The target is the putative HTH-type transcriptional regulator YtcD, from Eubacteriales.

Here is its sequence: MLRDLLTGTKRYSDFQKSLPQISQKVLTQNLKSMVNDGIVIRIAYPEVPPRVEYSLSPLGASLKPIIKSMEIWGTDYLNTYKKQE

And here is our starting antibody Fv, with heavy (HC) and light (LC) chains each numbered sequentially: VH: EVKLVESGGGLVQPGGSLKLSCAASGIDIDWYWMSWVRQTPEKRLEWVAYIDEDGDATYYPDTVKGRFTISRDNAKNSLYLQMSSLRSEDTAMYYCARLEIDKGDTFYFAVWGAGTTVTVSS VL: DIQMTQSPSSLSASLGGKVTITCKASQDIDKRLAWYQHKPGKGPRLLIQYASTLQPDIPSRFTGSGSGRDYSFSISNLEPEDIAIYYCLQQHSSPTFGGGTQLEIK

Predicted complex (target, then binder):
């Protein structure tokens, strides 16, 4: 979920598309946790039908270098050790 | 199995107040948007209110805005509708409903209770 | 608000037959339409979402189609349990229901 938010503001359905096996319960639990931790900002607009958007807070955005480093390490690991002859 | 059970309906005079309850079982409502929908005596279905997972955002049609308040108590796994300034046109069967979101960001009334009847009459 | 015109208001058909119900929206609703079945003493039951997506426990003899403003719902191989009122619902805007269709089996 955090990787999805690195590319900008997302809607609930954007996470469902990115994580097709995730249940709505688990998805909502994770989003609530990140909002409570101050990593994600949730905005529910007053219009009908309801529009709800998720984005990284400044604190959440500060994790971007860490997330990128973990992706690079994981990709290097898979390319080095999973493809060995 | 998911089950929603409404209660608190009854006969009330115009201008009166009534509080409806909805008890959920088989699932925690904490993770879902919830709604009230009513069926008039003419068998027309009308949306009444939405509430988000924590009760922070609520939404109403103009017909009930300012008179009805949707609320929830997630610790009790319960949804409420406080109705005030009741009118004869509020006479209906009131249903509790759990909302789900499809991949197009469309909210659906996915699970419904059996309803509770409110009659507003002199 | 988007007005939903549902027709017919009632219909009667034979067991094993096929019926079709239509809903027309007052403006384009981009397939944001659902079909519900409502029986006395029970809450409505969701049959089809997003115009054509059948819910998991609903028999395949229920079908939906349409786009833009014009939507159709059909039941084939009619069974006695299908006696109910059927409603369309748009959720492109503030949700509004069609007027309902009472199905009778003769």
């Amino acid at each position: 979920m955090l990787r999805d938010l690195l590319t900008g503001t997302k809607r609930y359905s954007d996470f469902q598309k990115s994580l097709p096996q995730i249940s709505q319960k688990v998805l909502t639990q994770n989003l609530k946790s990140m909002v409570n931790d101050g990593i994600v900002i949730r905005i529910a607009y007053p219009e009908v039908p309801p529009r709800v958007e998720y984005s990284l807070s400044p604190l959440g955005a500060s994790l971007k270098p860490i997330i990128k480093s973990m992706e690079i390490w994981g990709t290097d690991y898979l390319n080095t050790y999973k493809k060995q002859e | 199995e998911v089950k929603l059970v409404e209660s608190g309906g009854g006969l009330v005079q115009p201008g009166g107040s009534l509080k409806l309850s909805c008890a959920a079982s088989g699932i925690d409502i904490d993770w879902y948007w919830m709604s009230w929908v009513r069926q008039t005596p003419e068998k027309r279905l009308e949306w009444v209110a939405y509430i988000d997972e924590d009760g922070d955002a609520t939404y109403y049609p103009d017909t009930v805005k300012g008179r009805f308040t949707i609320s929830r108590d997630n610790a009790k796994n319960s949804l409420y509708l406080q109705m005030s300034s009741l009118r004869s046109e509020d006479t209906a069967m009131y249903y509790c409903a759990r909302l789900e979101i499809d991949k197009g960001d469309t909210f659906y009334f996915a699970v419904w209770g059996a309803g509770t009847t409110v009659t507003v009459s002199s | 608000d988007i007005q939903m015109t549902q027709s017919p208001s009632s219909l009667s058909a034979s067991l094993g037959g096929k019926v079709t119900i239509t809903c027309k929206a007052s403006q384009d609703i981009d397939k944001r339409l659902a079909w519900y079945q409502h029986k006395p003493g029970k809450g409505p039951r969701l049959l089809i979402q997003y115009a054509s997506t059948l819910q998991p426990d609903i028999p395949s003899r229920f079908t939906g189609s349409g786009s833009g403003r014009d939507y159709s719902f059909s039941i084939s191989n009619l069974e006695p349990e299908d006696i109910a009122i059927y409603y369309c619902l748009q959720q492109h805007s503030s949700p509004t229901f069609g007027g309902g269709t009472q199905l009778e089996i003769k």

Every structure and binding outcome here is computed, not measured.

## Round 1: Entering CDR-H3

Should HC L99→G/E100→D be adopted, the target is predicted to be held far more weakly. Both original residues only graze target Q24, yet the variant cannot be placed reliably on the target. Perhaps the flexible glycine unsettles the loop, but we can't separate the edits. The starting design remains our parent sequence.

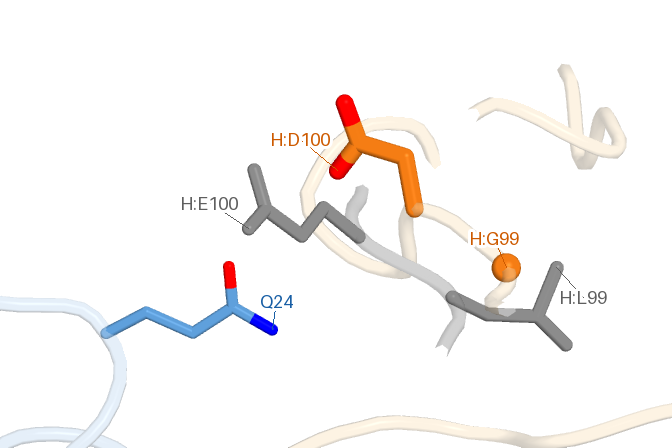
HC L99→G/E100→D beside target Q24, with old side chains gray, new ones orange and target residues blue. Each close-up shows one of several predicted models, with close polar atoms joined by dashes; a bond that most other predictions lack is treated as absent in the text.

## Round 2: Aromatics in CDR-H3

In this binder, HC I101→F/K103→W sharply reduces predicted binding. HC I101 rests against target Y12 and makes a backbone hydrogen bond to target Q16, while HC K103 makes one to target S13. With two bulky rings, no dependable binding arrangement emerges, possibly because of crowding. We keep the parent sequence.

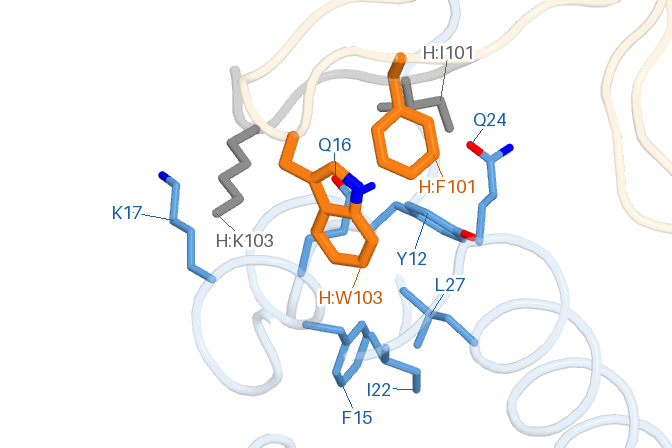
HC I101→F/K103→W, laid onto the parent's pose, near target Y12, Q16 and K17.

## Round 3: Exchanging rings

If we make HC W31→F/F107→Y, the antibody is expected to bind more strongly. At HC 31, phenylalanine keeps tryptophan's packing against K25, T28 and Q29 on a target helix but gives up K32. HC 107 stays against target P50, now carrying a hydroxyl, while HC Y59 loses its packing there. The contacts don't explain the gain, and either edit could be responsible. Both enter the parent sequence.

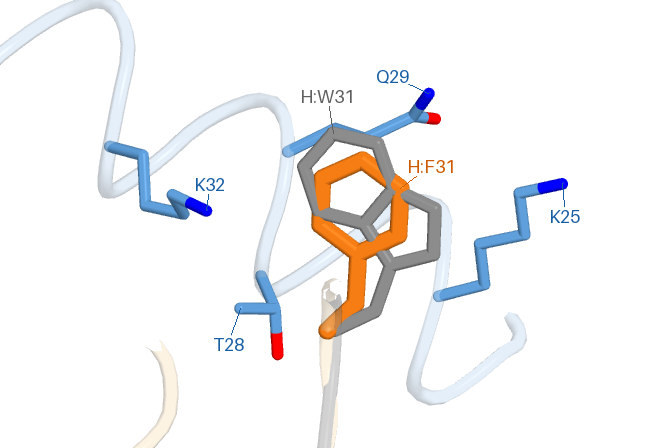
HC W31→F against target K25, T28, Q29 and K32.

## Round 4: Along a target loop

With HC Y59→A/LC S93→W, the modelled grip is much weaker. HC Y59 hydrogen-bonds to the backbone of target Y45 and lies along P46, E47 and V48; alanine merely brushes V48. LC 93 skims target V48 and P49 before and after. Losing the tyrosine's ring and hydroxyl seems the likelier cause, and we drop both edits.

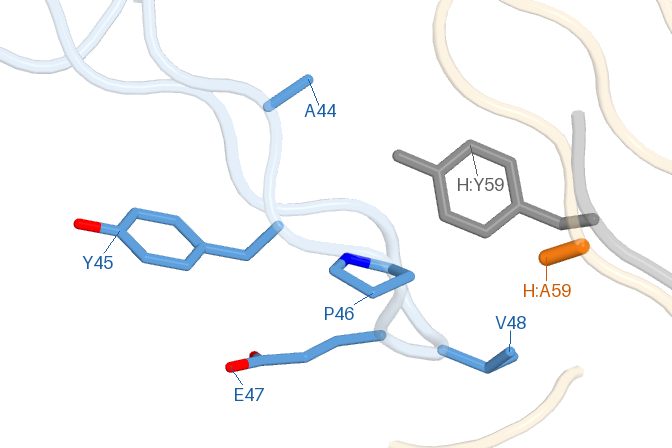
HC Y59→A beside target A44 through V48.

## Round 5: Small polar residues

Here, HC A57→N/E100→D boosts predicted binding. Alanine at HC 57 hardly reaches target A44, whereas the longer asparagine settles against it. HC 100 keeps its charge and its glancing contact with target Q24. The added packing is a plausible explanation, though the shorter acid may also matter. Both edits join the parent sequence. Since aspartate is tolerated here, suspicion for round 1 shifts toward the glycine.

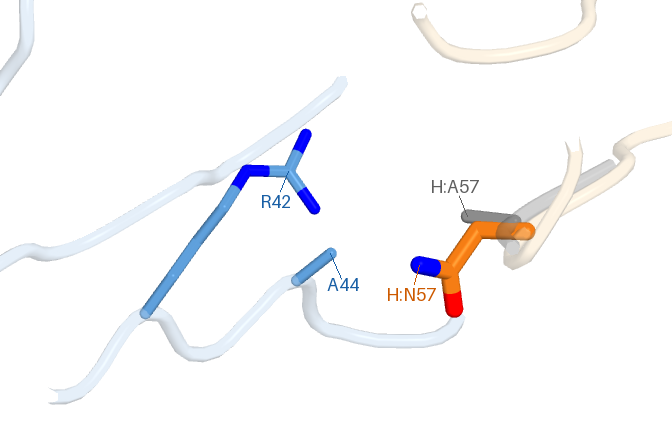
HC A57→N near target R42 and A44.

## Round 6: An acid in CDR-H1

If this binder is edited by HC Y32→D/LC S93→A, it is predicted to bind less strongly. In the parent sequence, HC Y32 leans on target Q24, which the short aspartate scarcely reaches. LC 93 remains at the fringe of target V48 and P49. HC F31 picks up target K32, but that may not make up for the missing ring. Neither edit stays.

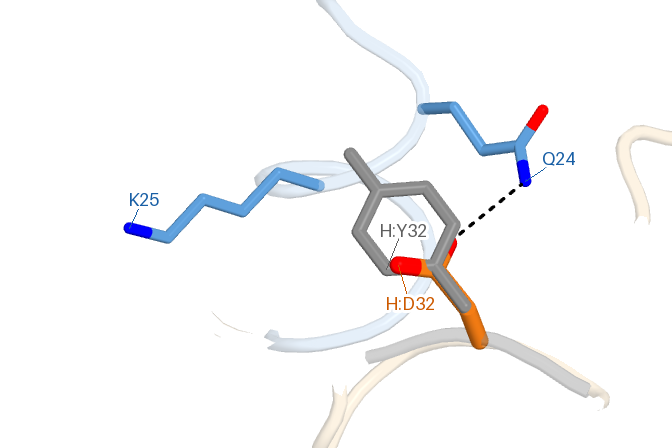
HC Y32→D beside target Q24 and K25.

## Round 7: Both third loops

Should we adopt HC K103→T/LC S94→P, the target is expected to be held more weakly. By now, HC K103 only skims target S13, Q16, K17 and P20; threonine skims the first three. At LC 94, proline turns a light touch on target V48 into packing, and HC Y50 also closes on that valine. So the contacts don't account for the decline, although proline might constrain its loop unfavorably. The parent sequence stands.

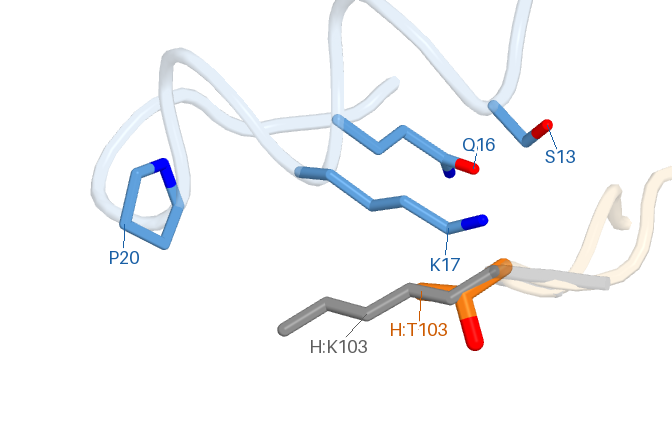
HC K103→T near target S13, Q16, K17 and P20.

## Round 8: Two basic residues

In this binder, HC K103→T/LC R32→K leaves predicted binding about the same. Threonine again brushes target S13, Q16 and K17, and neither residue at LC 32 contacts the target consistently. HC D105 loses one hydrogen bond to target S13 at little apparent cost. This points toward the proline as round 7's problem, without proving it. We retain the parent sequence.

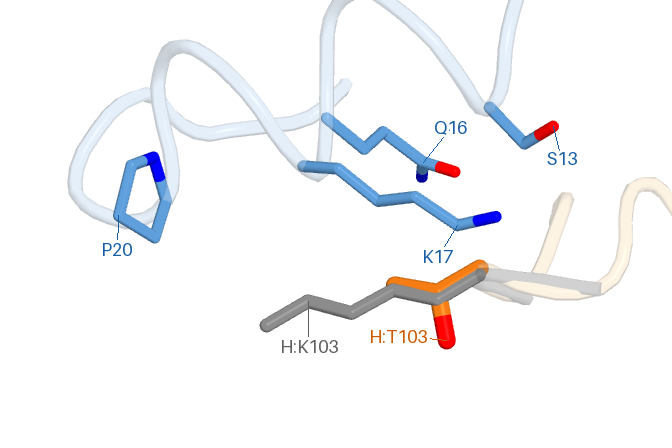
HC K103→T in this variant, with target S13, Q16, K17 and P20.

## Round 9: Leucine and threonine

Edited by HC F31→L/N57→T, the antibody is computed to bind less strongly. Leucine still meets target K25, T28 and Q29, and threonine still meets target A44. The losses lie elsewhere: target Q24 loses its packing with HC Y32 and its hydrogen bond with the HC I101 backbone, and target T28 loses HC E53. The new shapes may shift their neighbors, and we discard both.

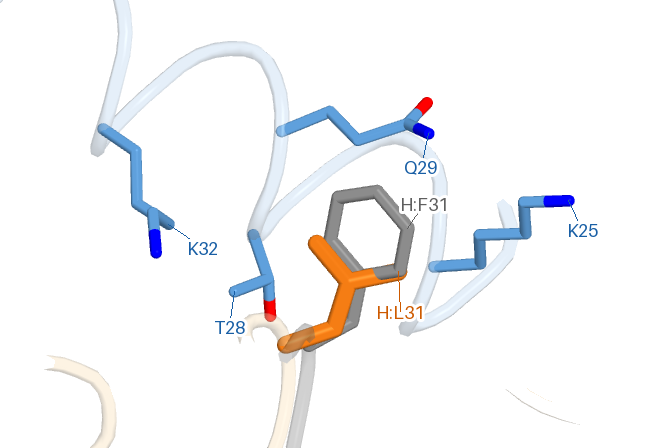
HC F31→L against target K25, T28, Q29 and K32.

## Round 10: Two tyrosines

With HC W33→Y/K103→Y, the predicted hold is far weaker. HC W33 covers target P50 and V52; tyrosine keeps P50 and hydrogen-bonds to target R42, but loses V52. HC 103 goes from glancing contacts to packing against target Q16. Meanwhile, HC Y59 regains target P50 but loses its bond to the target Y45 backbone. The new contacts may be poor substitutes for the old, and neither edit is kept.

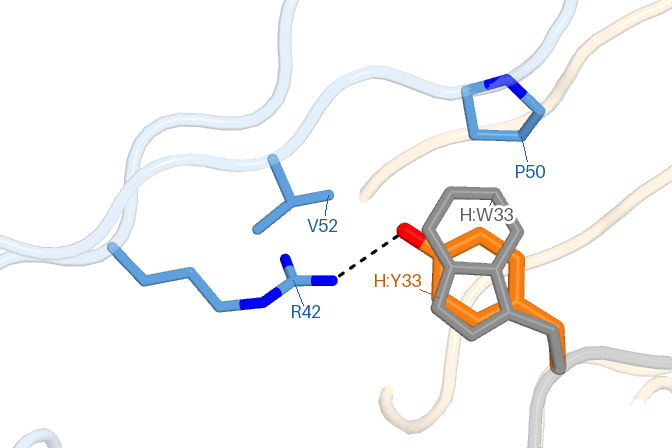
HC W33→Y among target R42, P50 and V52.

## Round 11: Aliphatics in CDR-H3

Next, HC K103→L/Y107→I greatly reduces modelled binding. Of lysine's faint contacts, leucine retains only target Q16. Isoleucine sits against target P50 as tyrosine does, and HC Y59 joins it. Flat aromatic rings often stack well on proline, so a branched chain may fit less well, though these contacts hardly explain so large a drop. The parent sequence is unchanged.

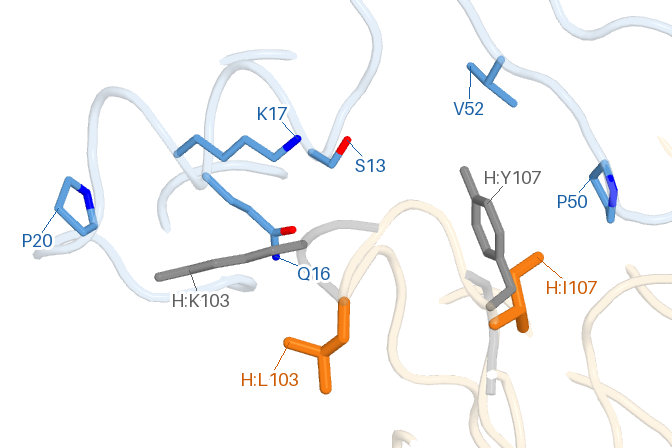
HC K103→L/Y107→I with target residues including Q16, P50 and V52.

## Round 12: Revisiting HC 31 and 107

If we introduce HC F31→I/Y107→F, binding is expected to weaken. Isoleucine keeps target K25 and T28 but loses Q29. HC 107 still meets target P50, as HC Y59 now does. HC E53 loses target T28, and HC I101 loses its backbone hydrogen bonds to target Q16 and Q24. The resemblance to round 9 suggests that a ring at HC 31 helps seat the surrounding loops. We keep neither edit.

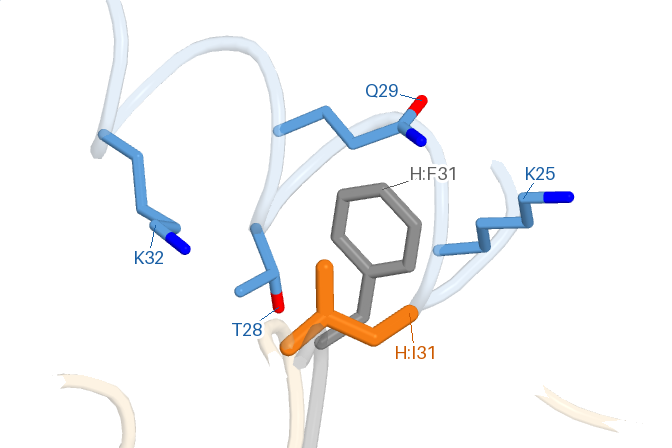
HC F31→I against target K25, T28, Q29 and K32.

## Round 13: Within CDR-H2

Should HC D54→E/Y59→P be adopted, the target is predicted to be held much more loosely. Glutamate preserves the salt bridge to target K32. Proline, however, loses the bond to the target Y45 backbone and only grazes E47 and V48. HC W33 also loses target V52, and HC I101 its bond to target Q16, although HC Y50 and LC S94 gain contacts with target V48. As in round 4, the missing tyrosine is the main suspect, and the parent sequence stays.

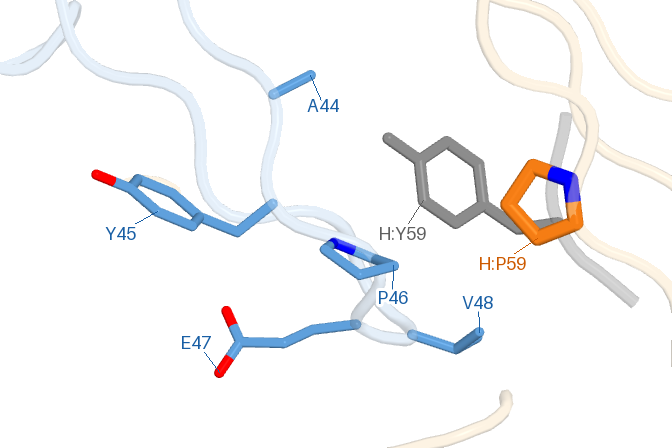
HC Y59→P beside target A44 through V48.

## Round 14: One ring out, another in

In this binder, HC F31→L/D52→Y severely reduces computed binding. In the parent sequence, HC F31 lies on the target helix and HC D52 forms a salt bridge with target R42. The variant has no trustworthy placement. Since the same leucine allows one in round 9, replacing a small acid with a bulky neutral ring is probably the greater disruption. We set both aside.

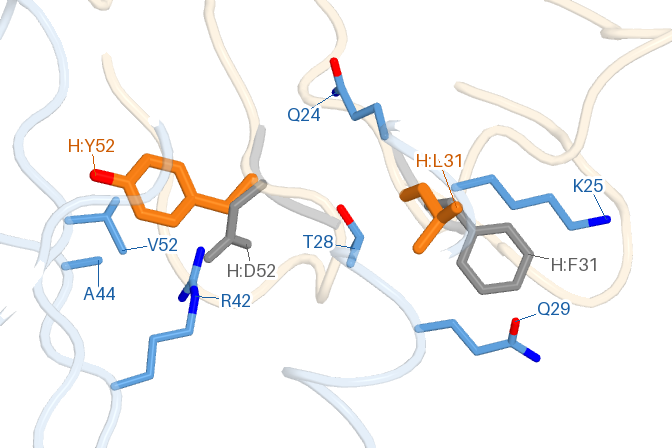
HC F31→L/D52→Y, laid onto the parent's pose, near target K25, T28, Q29 and R42.

## Round 15: Revisiting HC 57 and 100

With HC N57→T/D100→E, the antibody is predicted to bind less strongly. HC 57 still rests on target A44, and HC 100 still brushes target Q24. Contacts even appear: HC D28 forms a salt bridge with target K25, HC F31 reaches target K32, and the HC K103 backbone bonds to target S13. None of that explains the decline, and we keep the parent sequence.

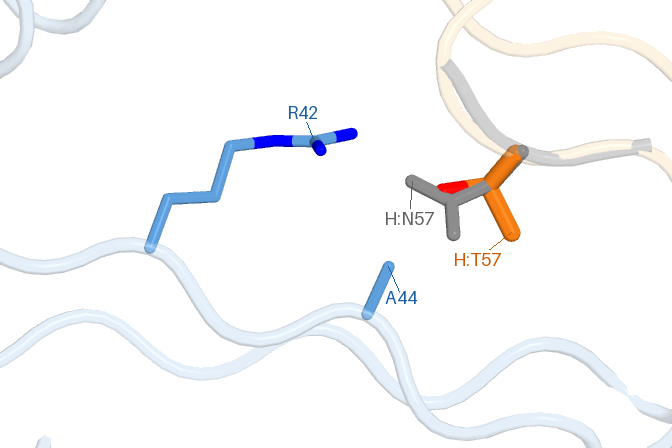
HC N57→T near target R42 and A44.

## What this target wants

The best design overall comes from round 5 and carries HC W31→F/A57→N/E100→D/F107→Y. It is predicted to bind better than the start, with moderate confidence in its interface.

Here is its sequence: VH: EVKLVESGGGLVQPGGSLKLSCAASGIDIDFYWMSWVRQTPEKRLEWVAYIDEDGDNTYYPDTVKGRFTISRDNAKNSLYLQMSSLRSEDTAMYYCARLDIDKGDTYYFAVWGAGTTVTVSS VL: DIQMTQSPSSLSASLGGKVTITCKASQDIDKRLAWYQHKPGKGPRLLIQYASTLQPDIPSRFTGSGSGRDYSFSISNLEPEDIAIYYCLQQHSSPTFGGGTQLEIK

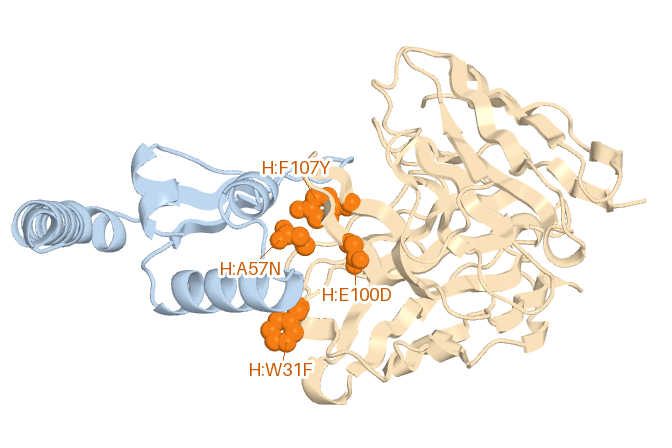
The final complex, with the target pale blue, the binder pale orange and the side chains changed from the start as orange spheres.

The predictions favor aromatics around the target's Y45–P50 loop: tyrosine at HC 59 to reach its backbone, and tryptophan at HC 33 and tyrosine at HC 107 against target P50, supported by HC W47 and Y50. On the target's Q24–K32 helix, they favor phenylalanine at HC 31 and tyrosine at HC 32.

The modelled interface also pairs acids with the target's basic residues: HC D52 and E53 with target R42, HC D54 with target K32, and HC D105 with target R11. HC I101 adds packing and backbone hydrogen bonds, and HC N57 and D100 are favored together.

Because the edits come in pairs, single-position preferences remain inferences. Still, the predictions argue against removing interface rings, replacing the acid at HC 52 with bulk, or putting glycine at HC 99 or large hydrophobic residues at HC 101 and 103. And a design with extra contacts is not always predicted to bind more tightly.